# Tuning a helical minibinder against an ASCH domain protein

The target is an ASCH domain-containing protein from Candidatus Berkelbacteria: MARKHLAVFVKGMAEKILSGVKSVEVRLSLHEVLPYKKVSKDDIIFLKISGGKIIGRVSVDNVLYYENLDKETVLNIQKEYNQEVSMDESFWQSKYSAKFATIIFLKKPTKFLASLVFRKTDRRPWVIIEEEGHRVDE

The starting design is an 85-residue minibinder: QERRRRRRDREERREERILDIKQNLIEAIQLLLQLFAQQHSHGFSDSDYAEFLSQAAEIFHEFYAAVERELEEDDDDEEEEEEEQ

This is the structural model for those sequences.
């Protein structure tokens, strides 16, 4: 069953996803935190601007995971994917010490007609939207 | 006749655009409800309820506005052709 995610983006990046300019999302971390190992093909990612509104969503086409990263591997990820990730050099430099990566290939960006105001109290930049009751009722 | 085919094609495109608008609205409402329920799983205050209702109303307002725009864009062609047929 496809999962739904709410992910926070720095200003400009969610818009680039909706326009198709940004077709790959990368999340790098020192520890095993979301979305590492929790994203699958056909999942839906809702796009929230940091300090702003939820402006749409995008679907997952494919996902790759890395663990035990070193700086050389982070640089290779940057070289291979940054045209589609569309982040600046300072972003990558801030991630040289990361140990885990989730590389998400995106498809079917869809803008909401009405951007949603939602006062998110969870401070994590990525959350899974849980469905209540996992049993299938007839 | 070609006029009937053009009218039918136009109505089909309008219906598709209205369906897309409806699906967009439904997804936005579902997301808002899921997020609100997850964040307030311990209970809702009166101000939490008001916040949800305010946001839902804005979504419905955008829905009506979008549908109205679709209906207006298609109106002008039918006035003149009805008198022929």
């Amino acid at each position: 069953m496809a999962r739904k995610h709410l992910a926070v983006f720095v200003k400009g990046m969610a818009e680039k996803i909706l326009s198709g300019v940004k077709s790959v999302e990368v999340r790098l971390s020192l520890h095993e935190v979301l979305p590492y190992k929790k994203v699958s093909k056909d999942d839906i990612i809702f796009l929230k601007i940091s300090g702003g509104k939820i402006i749409g969503r995008v679907s997952v086409d494919n996902v790759l995971y890395y663990e035990n990263l070193d700086k050389e591997t982070v640089l290779n990820i940057q070289k291979e994917y940054n045209q589609e990730v569309s982040m600046d050099e300072s972003f990558w430099q801030s991630k040289y010490s990361a140990k885990f990566a989730t590389i998400i290939f995106l498809k079917k960006p869809t803008k909401f007609l009405a951007s949603l105001v939602f006062r998110k109290t969870d401070r994590r930049p990525w959350v899974i939207i849980e469905e209540e009751g996992h049993r299938v009722d007839e | 006749q070609e006029r009937r085919r053009r009218r039918r094609d136009r109505e089909e495109r309008r219906e598709e655009r209205i369906l897309d608008i409806k699906q967009n609205l439904i997804e936005a409402i579902q997301l808002l409800l899921q997020l609100f329920a997850q964040q307030h799983s311990h209970g809702f205050s009166d101000s939490d309820y008001a916040e949800f209702l305010s946001q839902a109303a804005e979504i419905f307002h955008e829905f009506y506005a979008a549908v109205e725009r679709e209906l207006e864009e298609d109106d002008d062609d039918e006035e003149e052709e009805e008198e022929e047929q």

The site centres on a long target loop running from T110 to D122, with exposed backbone and hydrophobic residues such as F112, L113, L116 and F118. Nearby strands contribute L6, F46, I54, R57, I128 and I129. The binder lays its first helix across this surface, while its second meets the loop.

All structures and outcomes here are computed, not measured. Each variant is built on, and compared with, the best design so far.

## I21F + L35F

Both substitutions introduce aromatic rings. Binder I21 rests on target L113, while L35 nestles among target L6, F118 and I129.

The pair is predicted to diminish binding sharply. F21 still meets target L113 and F35 adds target I54, but binder Q38 loses its hydrogen bonds to the backbone of target I128 and E130, as does Q39 with target R119. The larger residue at 35 may nudge these neighbouring glutamines out of place.

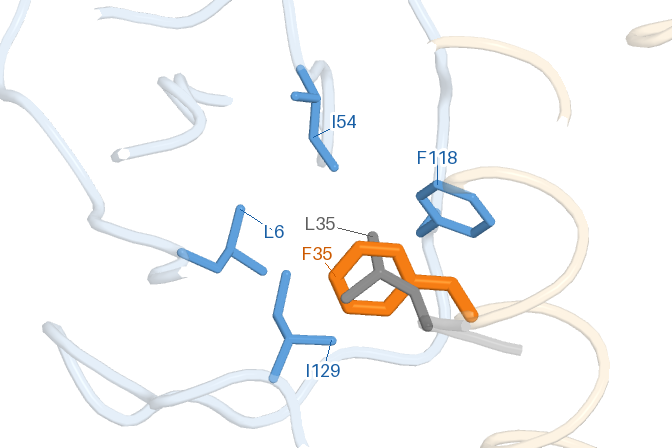
L35F beside target L6, I54, F118 and I129, with the old side chain gray, the new one orange and the target's residues blue. Each close-up shows one of several predicted models, with close polar atoms joined by dashes; the description keeps to bonds found in a majority of the models.

## R3E + I21H

Binder R3, which has no steady target contact, reverses its charge. I21, against target L113, becomes histidine.

This variant ranks higher and becomes the best design so far. E3 stays clear of the interface, H21 keeps the contact with target L113, and binder A66 now joins it there. Position 21 evidently has room for a polar ring, though either substitution could account for the gain.

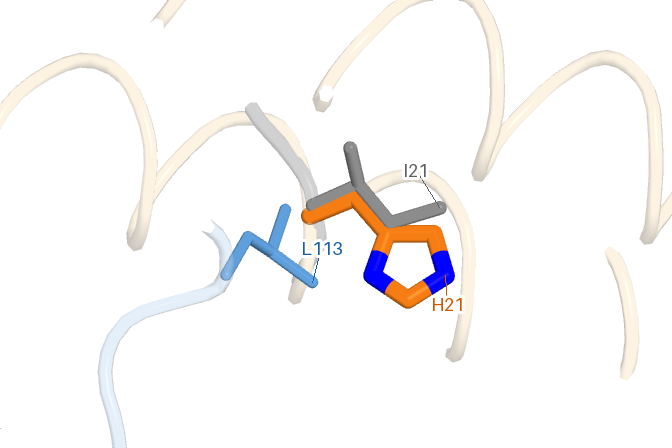
I21H next to target L113.

## A28T + E82I

Binder A28 sits against target F112, whereas E82 makes no lasting contact.

Together, the substitutions are expected to reduce affinity. T28 still touches target F112 and I82 gains no partner. Farther along the first helix, L35 loses target L6, F36 loses target F118, and Q38 drops its bond to target I128. Threonine is branched and less suited to helices than alanine, so it may alter how this helix sits.

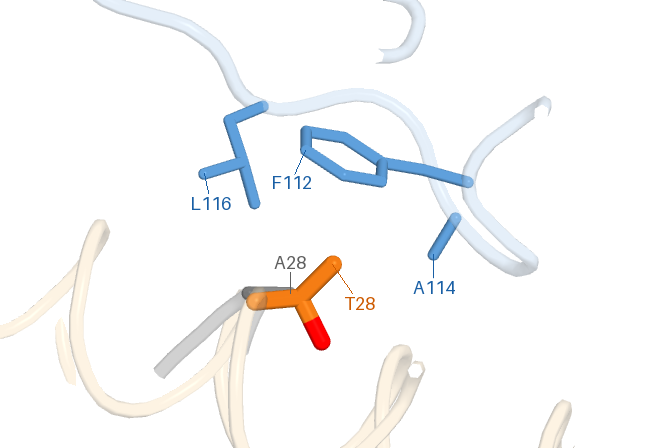
A28T with target F112, A114 and L116.

## A28G + Q38L

Here binder A28 gives up the methyl group that touches target F112. Leucine replaces Q38, which hydrogen-bonds to the backbone of target I128 and E130.

The combination is predicted to be harmful. G28 only grazes target F112 and L116, and L38 merely brushes target F118. Binder E27 also parts from target F46, and L35 from target L6 and I129. Leucine's side chain cannot hydrogen-bond, and glycine offers little to pack against, so both plausibly contribute.

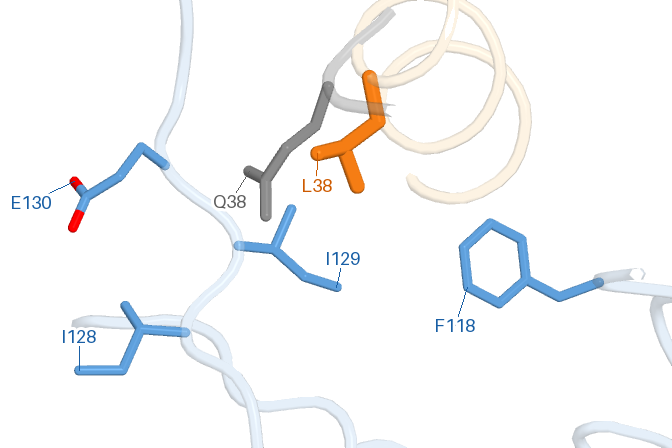
Q38L near target F118, I128, I129 and E130.

## N24F + A66L

Binder N24 hydrogen-bonds to the backbone of target K111 and L113 while lying against target F112 and L113. A66 also touches target L113.

With both enlarged, the design ranks far lower. F24 spreads over target F112, L113, A114 and L116 but forms no hydrogen bonds, and L66 hardly reaches target L113. Binder Q55 also loses its bond to target V117. Extra hydrophobic surface seems a poor trade for an amide that satisfies the loop's backbone.

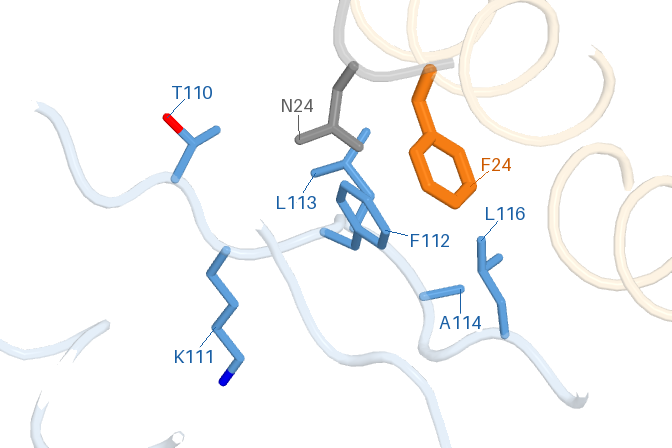
N24F along the target loop at T110, K111, F112, L113, A114 and L116.

## Q34L + L35W

Binder Q34 leans on target I129, and L35 fills the space beside target L6, F118 and I129.

The swap is predicted to be severely damaging. No reliable bound arrangement emerges, so there are no new contacts to interpret. Tryptophan may be too big for leucine's place, but the effect of Q34L cannot be separated out.

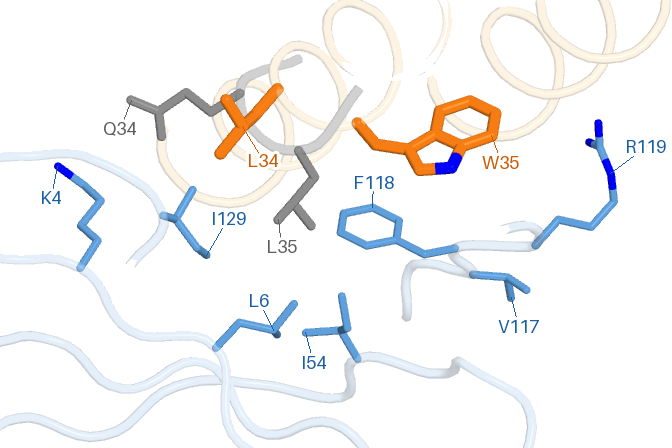
L35W and Q34L with target K4, L6, I54, V117, F118, R119 and I129.

## E27S + L32P

Binder E27 forms a salt bridge with target R57 and packs against target F46. L32 only skims target L116 and V117.

Predicted binding falls steeply, and the binder finds no convincing position on the target. Serine lacks the charge and reach for the salt bridge, while proline tends to break helices. Either could be enough.

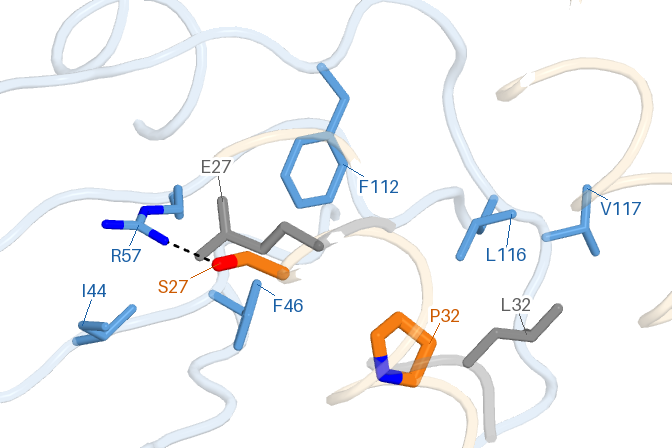
E27S and L32P with target I44, F46, R57, F112, L116 and V117.

## Q38V + Q39L

Both glutamines become hydrophobic. Binder Q38 bonds to the backbone of target I128 and E130. Q39 bonds to the backbone of target R119 and T121, also engages the T121 side chain, and rests on target F118.

This variant is expected to reduce affinity drastically, and its placement is uncertain. Neither new side chain can donate or accept a hydrogen bond, which probably leaves this end of the interface unanchored.

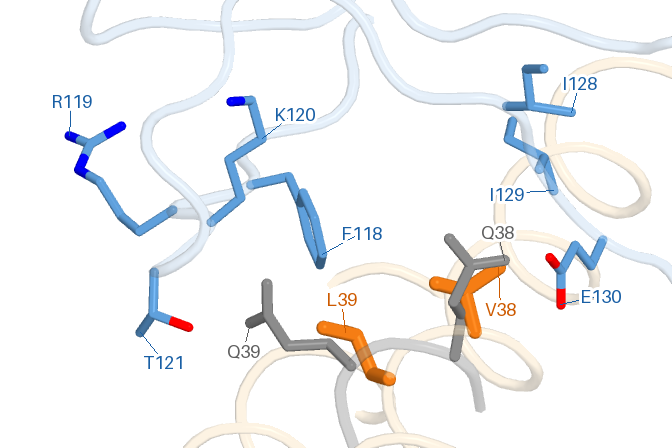
Q39L and Q38V with target F118, R119, K120, T121, I128, I129 and E130.

## E27L + L35I

Leucine replaces binder E27, the partner of target R57 and F46. L35, among target L6, F118 and I129, becomes its isomer isoleucine.

The result ranks much lower, again without a dependable model of the complex. Losing the salt bridge is a likely cause. Isoleucine also branches closer to the backbone than leucine and may fit poorly despite its equal size.

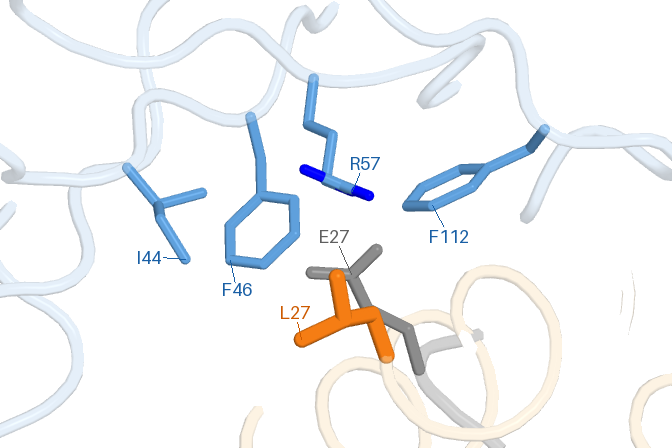
E27L facing target I44, F46, R57 and F112.

## L35Y + F63Y

Tyrosine replaces binder L35, in its niche by target L6, F118 and I129, and also F63, which lightly touches target L113.

The pair is predicted to diminish binding greatly. Y35 keeps the old partners, reaches target K120 and bonds to the backbone of target T121 and D122, while Y63 has no steady contact. But the binder shifts, and N24 loses its bonds to target K111 and L113. Accommodating tyrosine may gain hydrogen bonds at one end at the expense of the other.

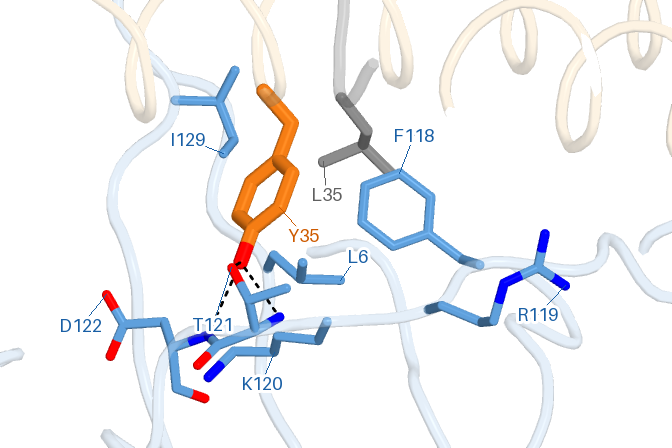
L35Y with target L6, F118, R119, K120, T121, D122 and I129.

## E51L + Q55K

On the binder's second helix, E51 brushes target R119. Q55 packs against target V117 and hydrogen-bonds to its backbone.

These substitutions are predicted to be very harmful. K55 retains the packing but not the bond, and L51 makes no lasting contact. Removing an acid and adding a base near target R119 may also be electrostatically unfavourable.

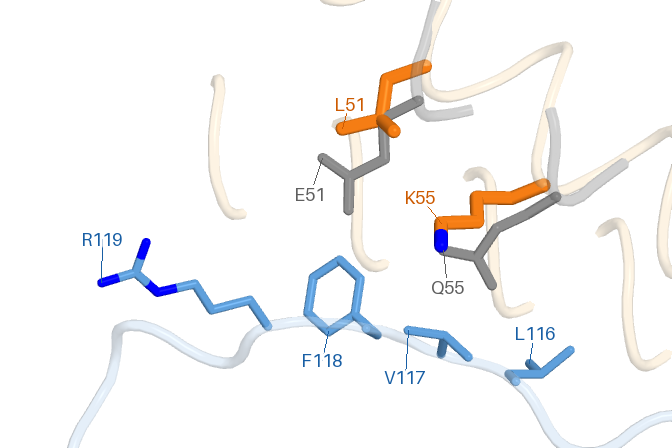
Q55K and E51L beside target L116, V117, F118 and R119.

## A37H + E58N

Neither binder A37, on the first helix, nor E58, on the second, has a steady target contact.

Changing them is predicted to boost binding, and both substitutions are carried forward. H37 has no steady partner in this model, N58 grazes target A114, and binder A28 gains target L116. That may reflect slightly closer seating, but the contacts do not clearly explain the improvement.

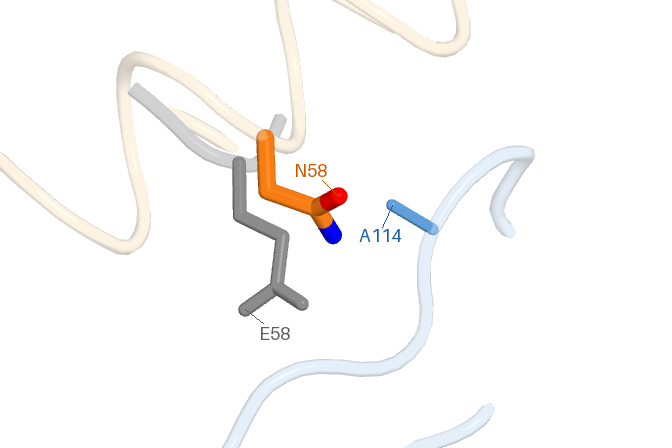
E58N near target A114.

## S41K + E62V

Binder S41 lies in a loop, with no consistent target contact. E62 packs against target L113 and A114.

The pair is predicted to be tolerated, ranking about the same, and is not kept. V62 touches the same target residues and K41 finds no partner. Position 62 seems to supply packing that does not depend on its charge.

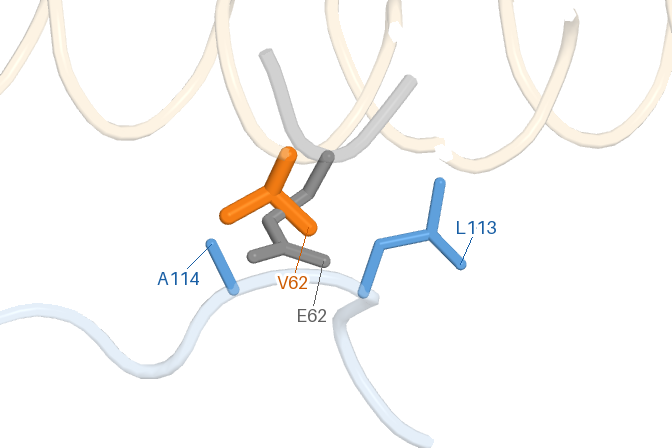
E62V against target L113 and A114.

## L25A + Y64R

Binder L25 shrinks to alanine and Y64 becomes arginine. Neither original residue steadily touches the target.

This variant is expected to enhance affinity and takes over as the best design so far. The new residues make no steady target contacts either, so the interface offers no explanation. An effect on how the binder's own helices pack is possible.

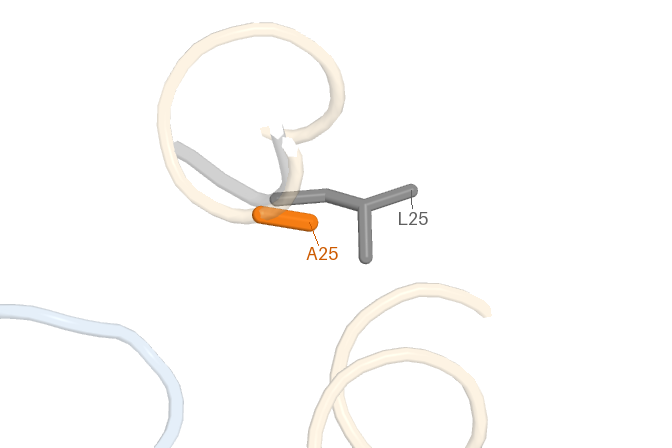
L25A, with no target residue close enough to be drawn.

## A28T + Q34I

Binder A28 now touches both target F112 and L116, and Q34 rests on target I129. Each receives a branched side chain.

The design ranks lower. T28 keeps only target L116, while I34 stays on target I129. Binder L35 loses target L6 and I129, and F36 loses target F118. The resemblance to the earlier A28T variant suggests that threonine unsettles the helix, although it is never tested alone.

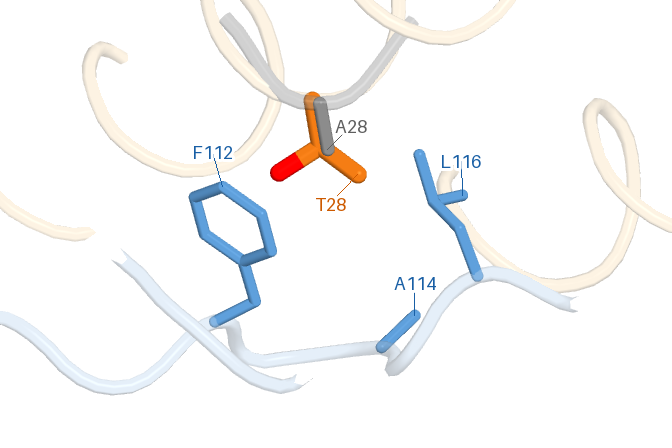
A28T with target F112, A114 and L116.

## Q34I + L53D

Isoleucine again replaces binder Q34 at target I129, this time alongside aspartate at L53, which has no steady target contact.

The change is predicted to be damaging. I34 now meets target E131 instead, and D53 gains no partner. Binder A28 loses target L116, and L35 loses target L6 and I129. Both Q34I variants disturb L35, hinting that branching at 34 interferes with its neighbour. Aspartate could also weaken the second helix.

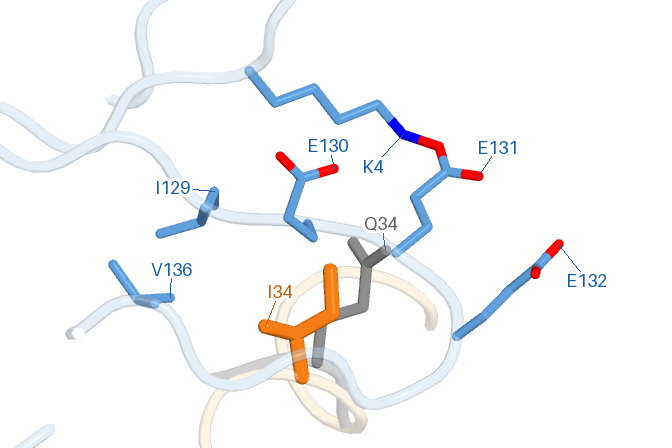
Q34I with target K4, I129, E130, E131, E132 and V136.

## The final design

The best design overall carries R3E + I21H + L25A + A37H + E58N + Y64R: QEERRRRRDREERREERILDHKQNAIEAIQLLLQLFHQQHSHGFSDSDYAEFLSQAANIFHEFRAAVERELEEDDDDEEEEEEEQ

It ranks far higher than the start, with a confidently predicted interface. The original hydrogen bonds and salt bridge remain, and in this model binder H37 also packs against target E132. Of the substituted positions, only 21 had a steady target contact to begin with.

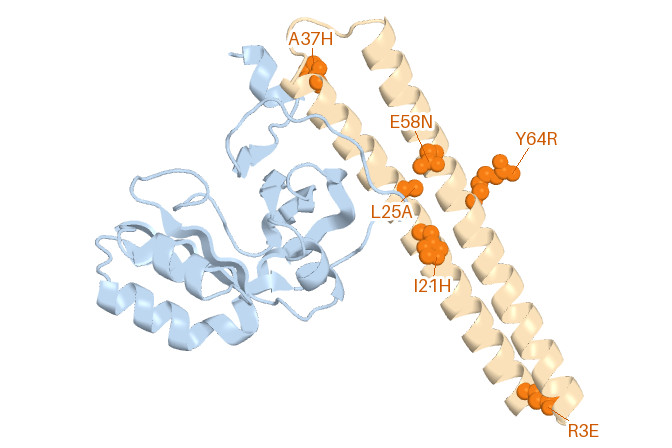
The final complex, with the target pale blue, the binder pale orange and the side chains that differ from the start as orange spheres.

## What this target wants from a binder

The predictions favour a hydrophobic centre held in place by polar side chains. Because substitutions come in pairs, each position's individual importance remains an inference.

At the centre, binder L31 packs against target F46, I54, F112 and L116, and I59 against target L116, though neither is varied. Position 35 appears to need leucine's shape beside target L6, F118 and I129, since every variant with an aromatic residue or isoleucine there ranks far lower. Alanine looks best at 28, ahead of glycine or threonine, and glutamine is preferred to leucine or isoleucine at 34.

Around that centre, the models favour amides that bond to exposed target backbone: N24 for target K111 and L113, Q38 for target I128 and E130, Q39 for target R119 and T121, and Q55 for target V117. Binder E27 supplies the negative charge for target R57.

The changes to avoid are those that remove these polar partners, crowd the centre or put proline in the first helix. There appears to be more freedom at positions 21 and 62, and the predicted gains come from changes at the edge of the interface or away from it.